# Substitutions in a nanobody against a bacterial DUF5615 protein

The target was a bacterial protein containing a DUF5615 domain, and the binder was a nanobody of 122 residues.

Target sequence: MRLFIDECLSPTFARQLAELGHDAIHPLHGGRRGQLDHTVKDACIAEDRVIVTENVGDFKALLGKEPIHPGLIALPQTGRVQGWALILAALAFLERQGRDPMDALVNHCLEFDETGKPRLHPLFAPD

Starting nanobody: QVQLAESGGGLVQAGGSLRLSCAASGRIDSFNVLGWFRQAPGKERDFVAGIFTATGTTYYADSVKGRFTITRDNYKNTLYLQMDSLKPEDTAVYYCKGRNFDPRTGEVTEVWGQGTLVTVSS

The two are predicted to dock like this:
């Protein structure tokens, strides 16, 4: 997958994802430190990157206004150890959907419900 | 600024094919994202297909996957939508869109064509 790891998440997640064969970046390693959320969103749309974030409300609002975007993986706010486990669970869930994970996330958001189960739902501008 | 113009719409019988064209007034590869959208009467404009130019990767709405093919020709500066196995529910005005983000300025430019009507009769 092509992933952007939001600044509030550990930069080691991008390296660990790269070791698993994903194209993942974090702003501290790409010279993008301190970018505003709307700039991150516009860059990720332009670069075909799924956003991985704990800042769910802001990125849902930004991407929900877009007619086309690569998608969002929304993590609950947890500790760093649980954050990595949730990323792995999201990837495993997407692999089980019987389609390309990047295709499955176009105009969609992946979240975790109250029981910790992953849930994929539409996220886009209706007009 | 680069302008977009659609053509190739018309009336076709169910099961038939059409190819839509979207001609750019300049370099079509100046856009980061190119796409096709459609609006049926009384409905919102829906995503149909897109190309992310950074990767060359294409994406399709589930309702058209396997029937529609998006392509581009950088020599002719034209985006295409090949529509096969057409159904009455594909009846809509089809729009092409180009989007560019300039990381130097932070500016987003979005350009829509005026649309081309496709009518699929049973």
């Amino acid at each position: 997958m092509r992933l952007f790891i939001d600044e509030c998440l550990s930069p080691t997640f991008a390296r660990q994802l790269a070791e698993l064969g994903h194209d993942a970046i974090h702003p501290l390693h790409g010279g993008r430190r301190g970018q505003l959320d709307h700039t991150v969103k516009d860059a990720c749309i332009a670069e075909d990157r799924v956003i991985v974030t704990e800042n769910v409300g802001d990125f849902k609002a930004l991407l929900g206004k877009e007619p086309i975007h690569p998608g969002l993986i929304a993590l609950p706010q947890t500790g760093r150890v649980q954050g990595w486990a949730l990323i792995l669970a999201a990837l495993a869930f997407l692999e089980r959907q019987g389609r390309d994970p990047m295709d499955a996330l176009v105009n969609h958001c992946l979240e975790f419900d109250e029981t910790g189960k992953p849930r994929l739902h539409p996220l886009f501008a209706p007009d | 600024q680069v302008q977009l113009a659609e053509s190739g719409g018309g009336l076709v019988q169910a099961g038939g094919s059409l190819r839509l064209s979207c001609a750019a007034s300049g370099r079509i590869d100046s856009f980061n994202v190119l796409g096709w959208f459609r609006q049926a009467p009384g409905k919102e404009r829906d995503f149909v297909a897109g190309i992310f130019t950074a990767t060359g990767t294409t994406y399709y709405a589930d309702s058209v996957k396997g029937r529609f093919t998006i392509t581009r020709d950088n020599y002719k500066n034209t985006l295409y939508l090949q529509m096969d196995s057409l159904k009455p529910e594909d009846t809509a005005v089809y729009y092409c869109k180009g989007r560019n983000f300039d990381p130097r300025t932070g500016e987003v430019t979005e350009v829509w064509g005026q649309g081309t009507l496709v009518t699929v009769s049973s």

The site on the target comprised a largely helical stretch from Thr39 to Asp48, a loop from Glu66 to Pro70, and a patch from Met102 to His108, with Arg2 nearby. It mixed acidic side chains with nonpolar ones.

All structures and binding outcomes described here came from computation, not experiment. Each step altered the template, meaning the best design up to that point, and was compared with it. Substitutions always refer to the nanobody, which is numbered sequentially rather than by an antibody scheme.

## 1. Asn32→Phe

Asn32→Phe, in CDR1, made the modelled interaction far weaker. Asn32 had rested against the target's Ala46, whereas the variant could not be placed reliably on the target. An aromatic ring may have been too bulky for this spot against the helix.

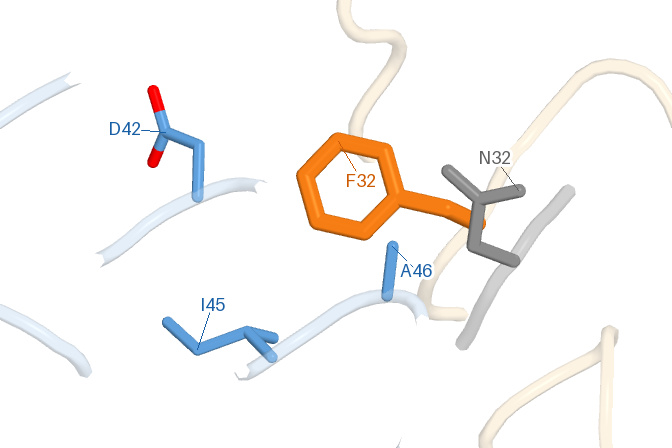
Asn32→Phe beside target Asp42, Ile45 and Ala46, with the old side chain gray, the new one orange and target residues blue. Dashes in these pictures mark polar contacts in a single prediction; the description keeps to bonds found in a majority of the models.

## 2. Arg99→Gly/Phe101→Leu

The CDR3 pair Arg99→Gly/Phe101→Leu ranked far worse, and its binding mode was uncertain. Arg99 had formed salt bridges with target Asp42 and Glu66 and lain against Ile45, despite the like charge of Lys41 nearby. Phe101 had covered target Asp42, Ala43 and Ala46. Losing either the charge or the ring could have been responsible.

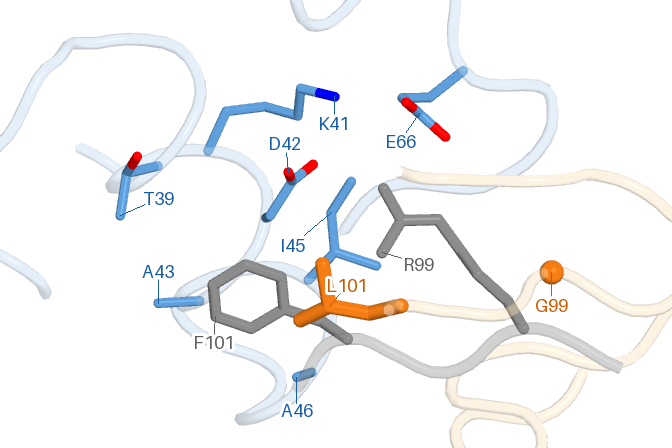
Arg99→Gly/Phe101→Leu with target Lys41, Asp42, Ala43, Ile45, Ala46 and Glu66.

## 3. Asn32→Trp/Tyr59→Glu

Asn32→Trp/Tyr59→Glu was predicted to weaken binding greatly, and no dependable complex emerged. Tyr59, in CDR2, had hydrogen-bonded to target Asp48 and touched Met102, Asp103 and Val106. Glutamate might have been repelled by those aspartates, while tryptophan put another large ring where Asn32 had met target Ala46. The two effects could not be separated.

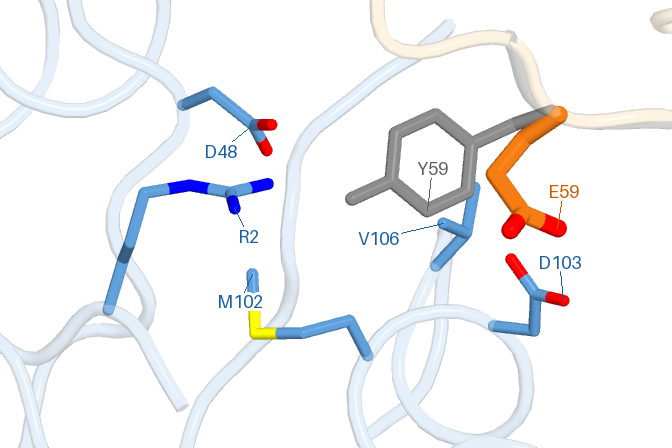
Tyr59→Glu, overlaid on the earlier design's pose, with target Asp48, Met102, Asp103 and Val106.

## 4. Val33→Pro/Arg99→Val

With Val33→Pro/Arg99→Val, the design ranked far worse and had no well-defined position on the target. Both original residues had contacted target Ile45. Valine could not reproduce the salt bridges of Arg99, and proline may also have distorted the CDR1 backbone.

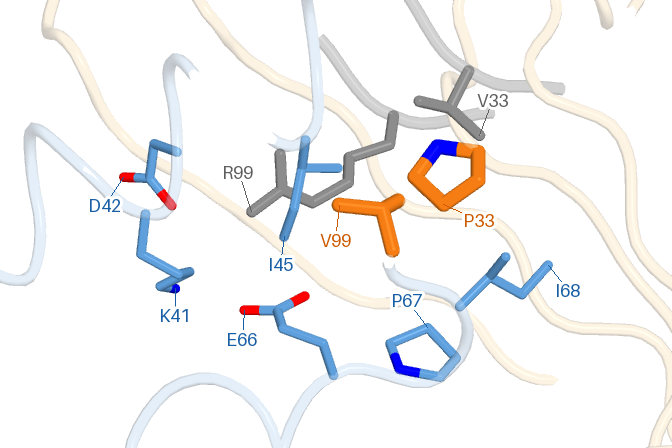
Val33→Pro/Arg99→Val with target Lys41, Asp42, Ile45, Glu66 and Ile68.

## 5. Gly50→Tyr/Phe52→Lys/Phe101→Trp

The modelled interaction became much weaker with Gly50→Tyr/Phe52→Lys/Phe101→Trp, and the docking was unreliable. In CDR2, Gly50 had grazed target Ile68, and Phe52 had lain against Asp48, Ile68 and Pro70. Crowding by tyrosine, a charge on a largely nonpolar patch, or an oversized ring at position 101 could each have contributed.

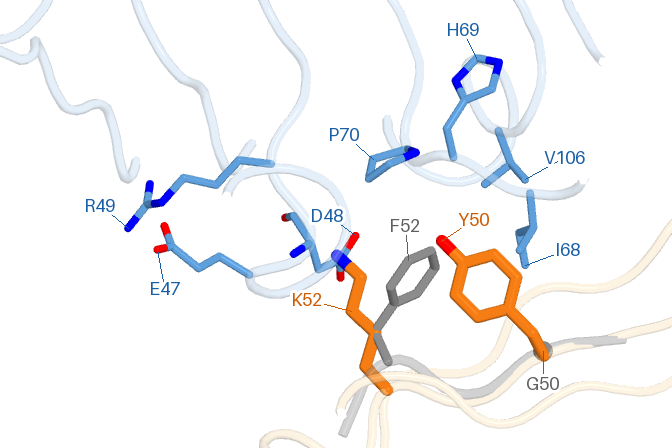
Gly50→Tyr and Phe52→Lys, overlaid on the earlier design's pose, with target Asp48, Ile68, Pro70 and Val106.

## 6. Val33→Thr/Val108→Ile

Val33→Thr/Val108→Ile ranked worse. Val33 had sat firmly against target Ile45, but threonine only brushed Ile45 and Ile68. In CDR3, isoleucine kept the contact that Val108 had made with target Asp42. A polar hydroxyl beside nonpolar side chains was a plausible cause, although neither substitution was tested alone.

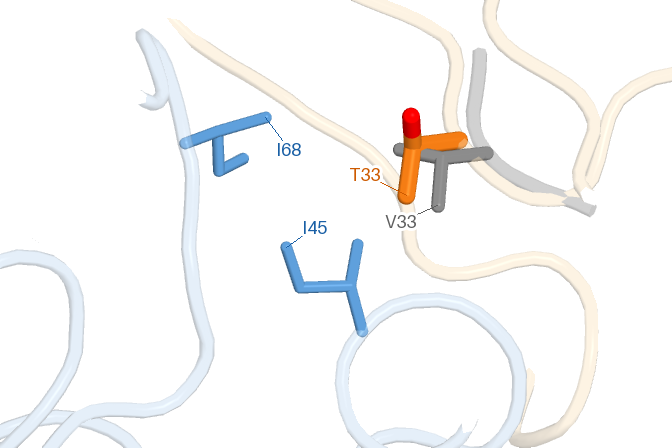
Val33→Thr with target Ile45 and Ile68.

## 7. Ala54→Val/Asp102→Asn

Ala54→Val/Asp102→Asn was predicted to strengthen binding, and the variant became the template. In CDR2, valine touched target Glu47 just as alanine had. The nanobody's position 102, in CDR3, made no lasting contact before or after. The contacts therefore did not explain the gain, though removing a negative charge may have helped near an acidic site.

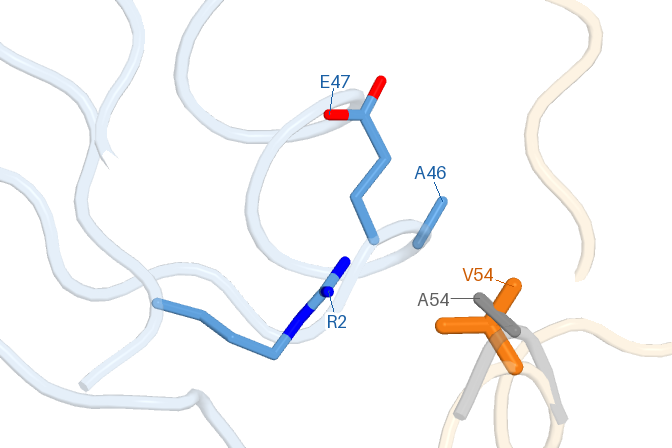
Ala54→Val with target Arg2, Ala46 and Glu47.

## 8. Gly50→Ser/Tyr59→Lys/Val108→Leu

Gly50→Ser/Tyr59→Lys/Val108→Leu weakened the modelled interaction. In the new template, Tyr59 had lain against target Val106 and Asn107. Lysine kept the Val106 contact and formed a salt bridge with Asp48. Ser50, like glycine, only skimmed target Ile68, and Leu108 loosened the contact with target Asp42.

Elsewhere, the nanobody's Val33, Phe37 and Phe47 gained nonpolar contacts, but Phe52 lost target His69 and Val106, and Thr55 no longer rested on target Asp48. The new salt bridge was apparently not enough to offset the other changes.

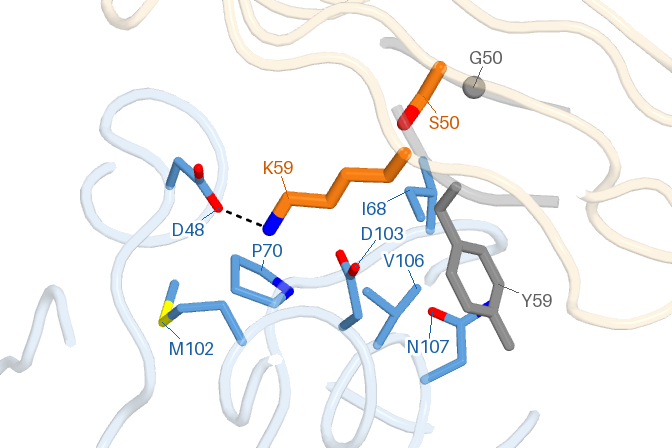
Gly50→Ser and Tyr59→Lys with target Asp48, Ile68, Val106 and Asn107.

## 9. Arg99→Asn

On its own, Arg99→Asn ranked far worse, leaving no trustworthy binding mode. Asparagine was short and neutral, unsuited to replacing the salt bridges to target Asp42 and Glu66 or the contact with Ile45. This isolated substitution suggested that losing Arg99 could have been enough to explain steps 2 and 4.

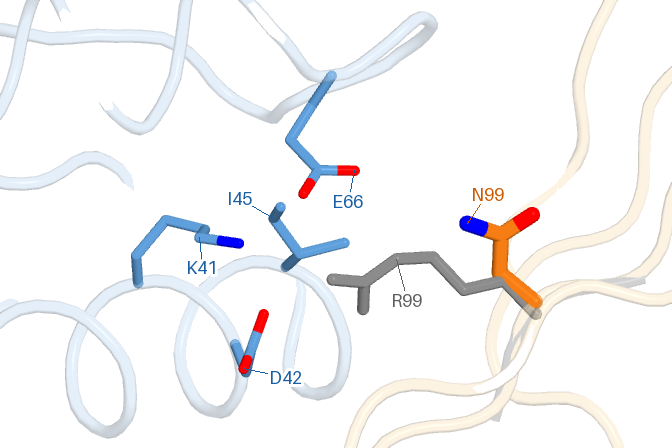
Arg99→Asn, overlaid on the earlier design's pose, with target Lys41, Asp42, Ile45 and Glu66.

## 10. Tyr59→Val

The modelled interaction grew stronger with Tyr59→Val, which was carried forward. Valine retained the contact with target Val106 and gave up Asn107. Meanwhile, the nanobody's Val33 reached target Ile68, and Phe52 reached target Ile45. The smaller side chain may have let neighbouring nonpolar surfaces settle closer together.

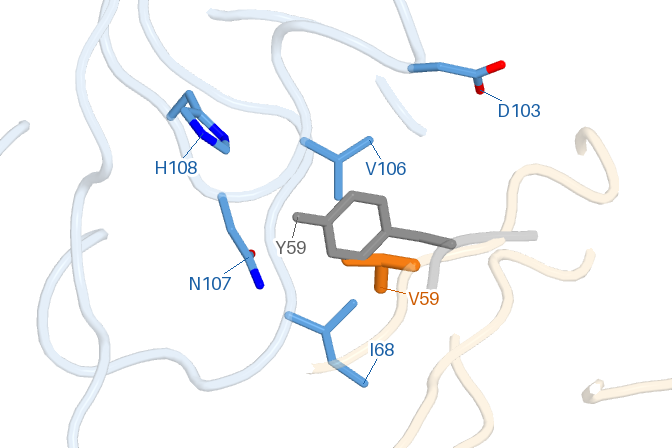
Tyr59→Val with target Ile68, Val106 and Asn107.

## 11. Asn32→Phe/Gly50→Ser

Asn32→Phe/Gly50→Ser was predicted to weaken binding severely, and the complex could not be modelled with confidence. Asn32 had still adjoined target Ala46, and Gly50 had lightly touched Ile68. Phenylalanine alone had behaved this way in step 1, whereas a variant containing Ser50 had remained docked in step 8, so the ring was the likelier cause.

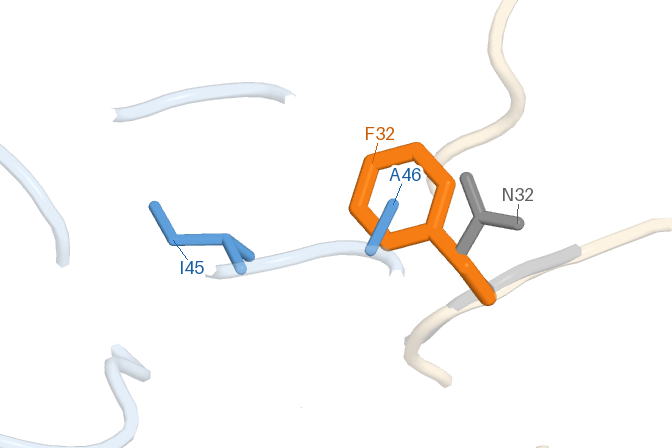
Asn32→Phe, overlaid on the earlier design's pose, with target Ile45 and Ala46.

## 12. Phe101→Asp

Phe101→Asp ranked far worse. Aspartate still touched target Asp42 and Ala46 but lost Ala43, and the nanobody's Phe52 drew away from target Ile45. The substitution probably gave up useful coverage of the helix, and it also placed a negative charge beside target Asp42.

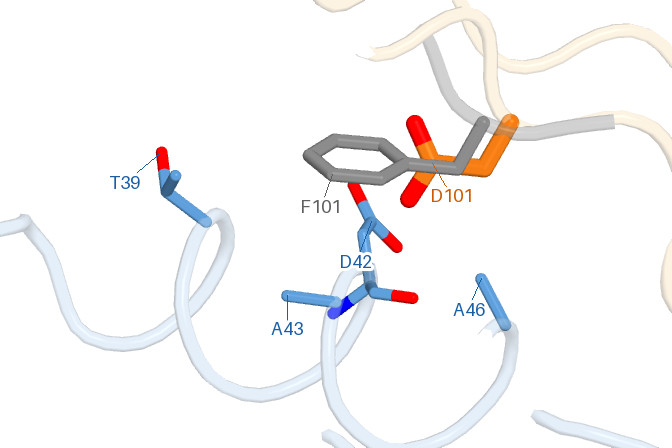
Phe101→Asp with target Thr39, Asp42, Ala43 and Ala46.

## 13. Gly35→Ser/Val59→Glu/Arg99→Ile

Gly35→Ser/Val59→Glu/Arg99→Ile left the modelled interaction far weaker and the nanobody's placement in doubt. Gly35, in CDR1, had made only a glancing contact with target Ile68, and Val59 had met target Val106. Removing Arg99 and its salt bridges probably sufficed, so little could be inferred about the other two substitutions.

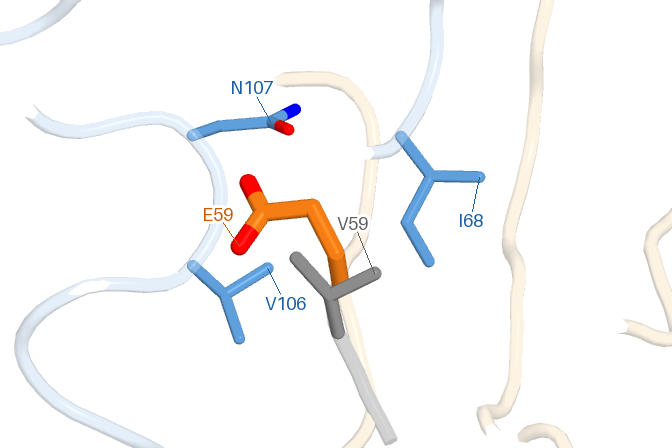
Val59→Glu with target Ile68, Val106 and Asn107.

## 14. Thr57→Ile/Val59→Tyr/Glu107→Leu

Thr57→Ile/Val59→Tyr/Glu107→Leu ranked better and became the template. In CDR2, Ile57 exchanged threonine's hydrogen bond to target Asp48 for contact with Met102 and Asp103. The restored Tyr59 reached target Ile68 and Asn107 as well as Val106. The nanobody's position 107, in CDR3, had no steady contact in either form. The two contacts gained in step 10 disappeared, as did that of Val54 with target Glu47.

Broader coverage of the target's Met102–Asn107 patch may have outweighed these losses, and removing another negative charge may have helped. No single substitution could be credited, but the earlier advantage of Val59 might have depended on its neighbours.

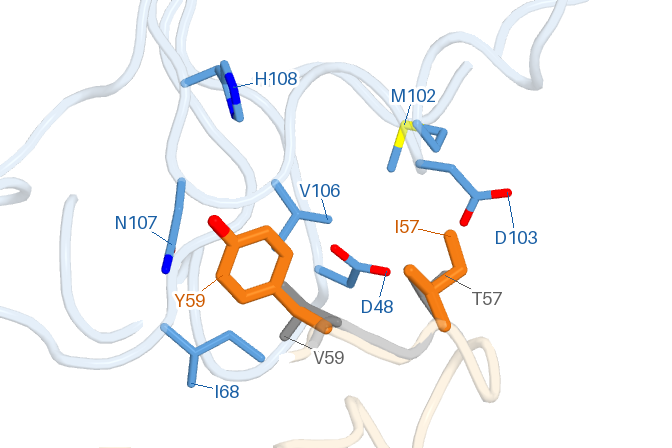
Thr57→Ile and Val59→Tyr with target Asp48, Ile68, Met102, Asp103, Val106 and Asn107.

## 15. Tyr59→Ser/Phe101→Ile

Predicted binding was much weaker after Tyr59→Ser/Phe101→Ile. Serine kept target Ile68 and hydrogen-bonded to Asn107, but lost Val106. Ile101 touched target Asp42 and Ala46 yet missed Ala43, as aspartate had in step 12. Target Ile45 gained contact with the nanobody's Phe52 and lost it with Arg99. The result suggested that nonpolar character alone might not suffice at position 101, although serine could have shared the blame.

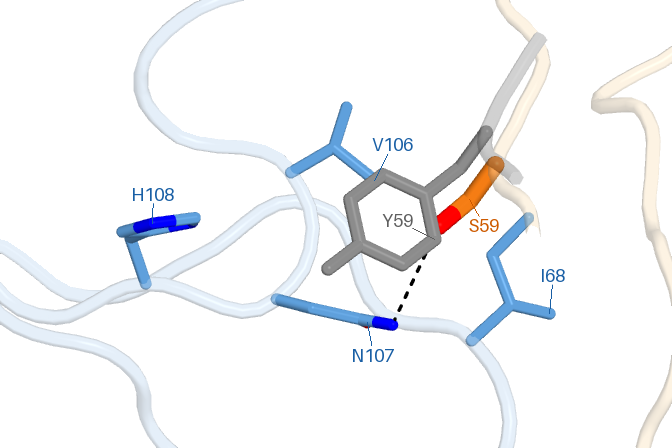
Tyr59→Ser with target Ile68, Val106, Asn107 and His108.

## 16. Val54→Arg/Ile57→Ser

Val54→Arg/Ile57→Ser ranked worse. Arginine lay against target Glu47, which valine had only grazed, but formed no salt bridge. Serine restored the hydrogen bond to target Asp48 at the expense of Met102 and Asp103. Among other shifts, the nanobody's Phe47 lost target Pro67, Tyr59 lost target Ile68, and Glu110 approached the like-charged target Glu66. Together with step 14, this hinted that nonpolar contact at position 57 was worth more than the hydrogen bond.

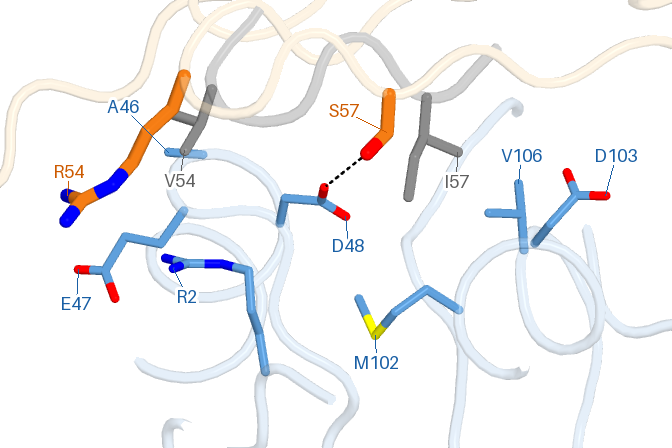
Val54→Arg/Ile57→Ser with target Arg2, Glu47, Asp48, Met102 and Asp103.

## The final design

The design from step 14 was the best overall. It ranked far better than the starting nanobody, and its predicted interface was confident. Its net substitutions were Ala54→Val/Thr57→Ile/Asp102→Asn/Glu107→Leu.

Final nanobody: QVQLAESGGGLVQAGGSLRLSCAASGRIDSFNVLGWFRQAPGKERDFVAGIFTVTGITYYADSVKGRFTITRDNYKNTLYLQMDSLKPEDTAVYYCKGRNFNPRTGLVTEVWGQGTLVTVSS

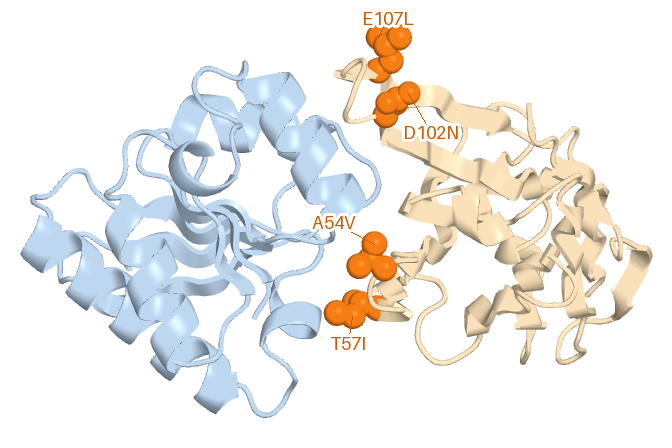
The whole final complex, with the target pale blue, the nanobody pale orange and side chains that differ from the start as orange spheres.

## What the predictions favored

Against the target's helix, the predictions favored three nanobody residues: a long, positive Arg99 paired with Asp42, an aromatic Phe101 spanning Asp42, Ala43 and Ala46, and a compact Asn32 beside Ala46. Single substitutions at each position ranked far worse.

The rest of the interface was largely nonpolar on the nanobody side. Framework Phe37 and Phe47, which were never varied, joined Phe52 against the target's Pro67–Pro70 loop, while Thr55 supplied a hydrogen bond to target Asp48. On less direct evidence, the predictions favored isoleucine at position 57 against target Met102, and retaining valine at positions 33 and 108. At position 59, either valine or tyrosine could cover target Val106.

The clearest things to avoid were large rings at position 32, loss of Arg99, and an acid in place of Phe101. Variants with charged or small polar residues at position 59 also ranked worse, though always alongside other substitutions. A new salt bridge or hydrogen bond did not by itself ensure stronger predicted binding when existing close contacts were lost.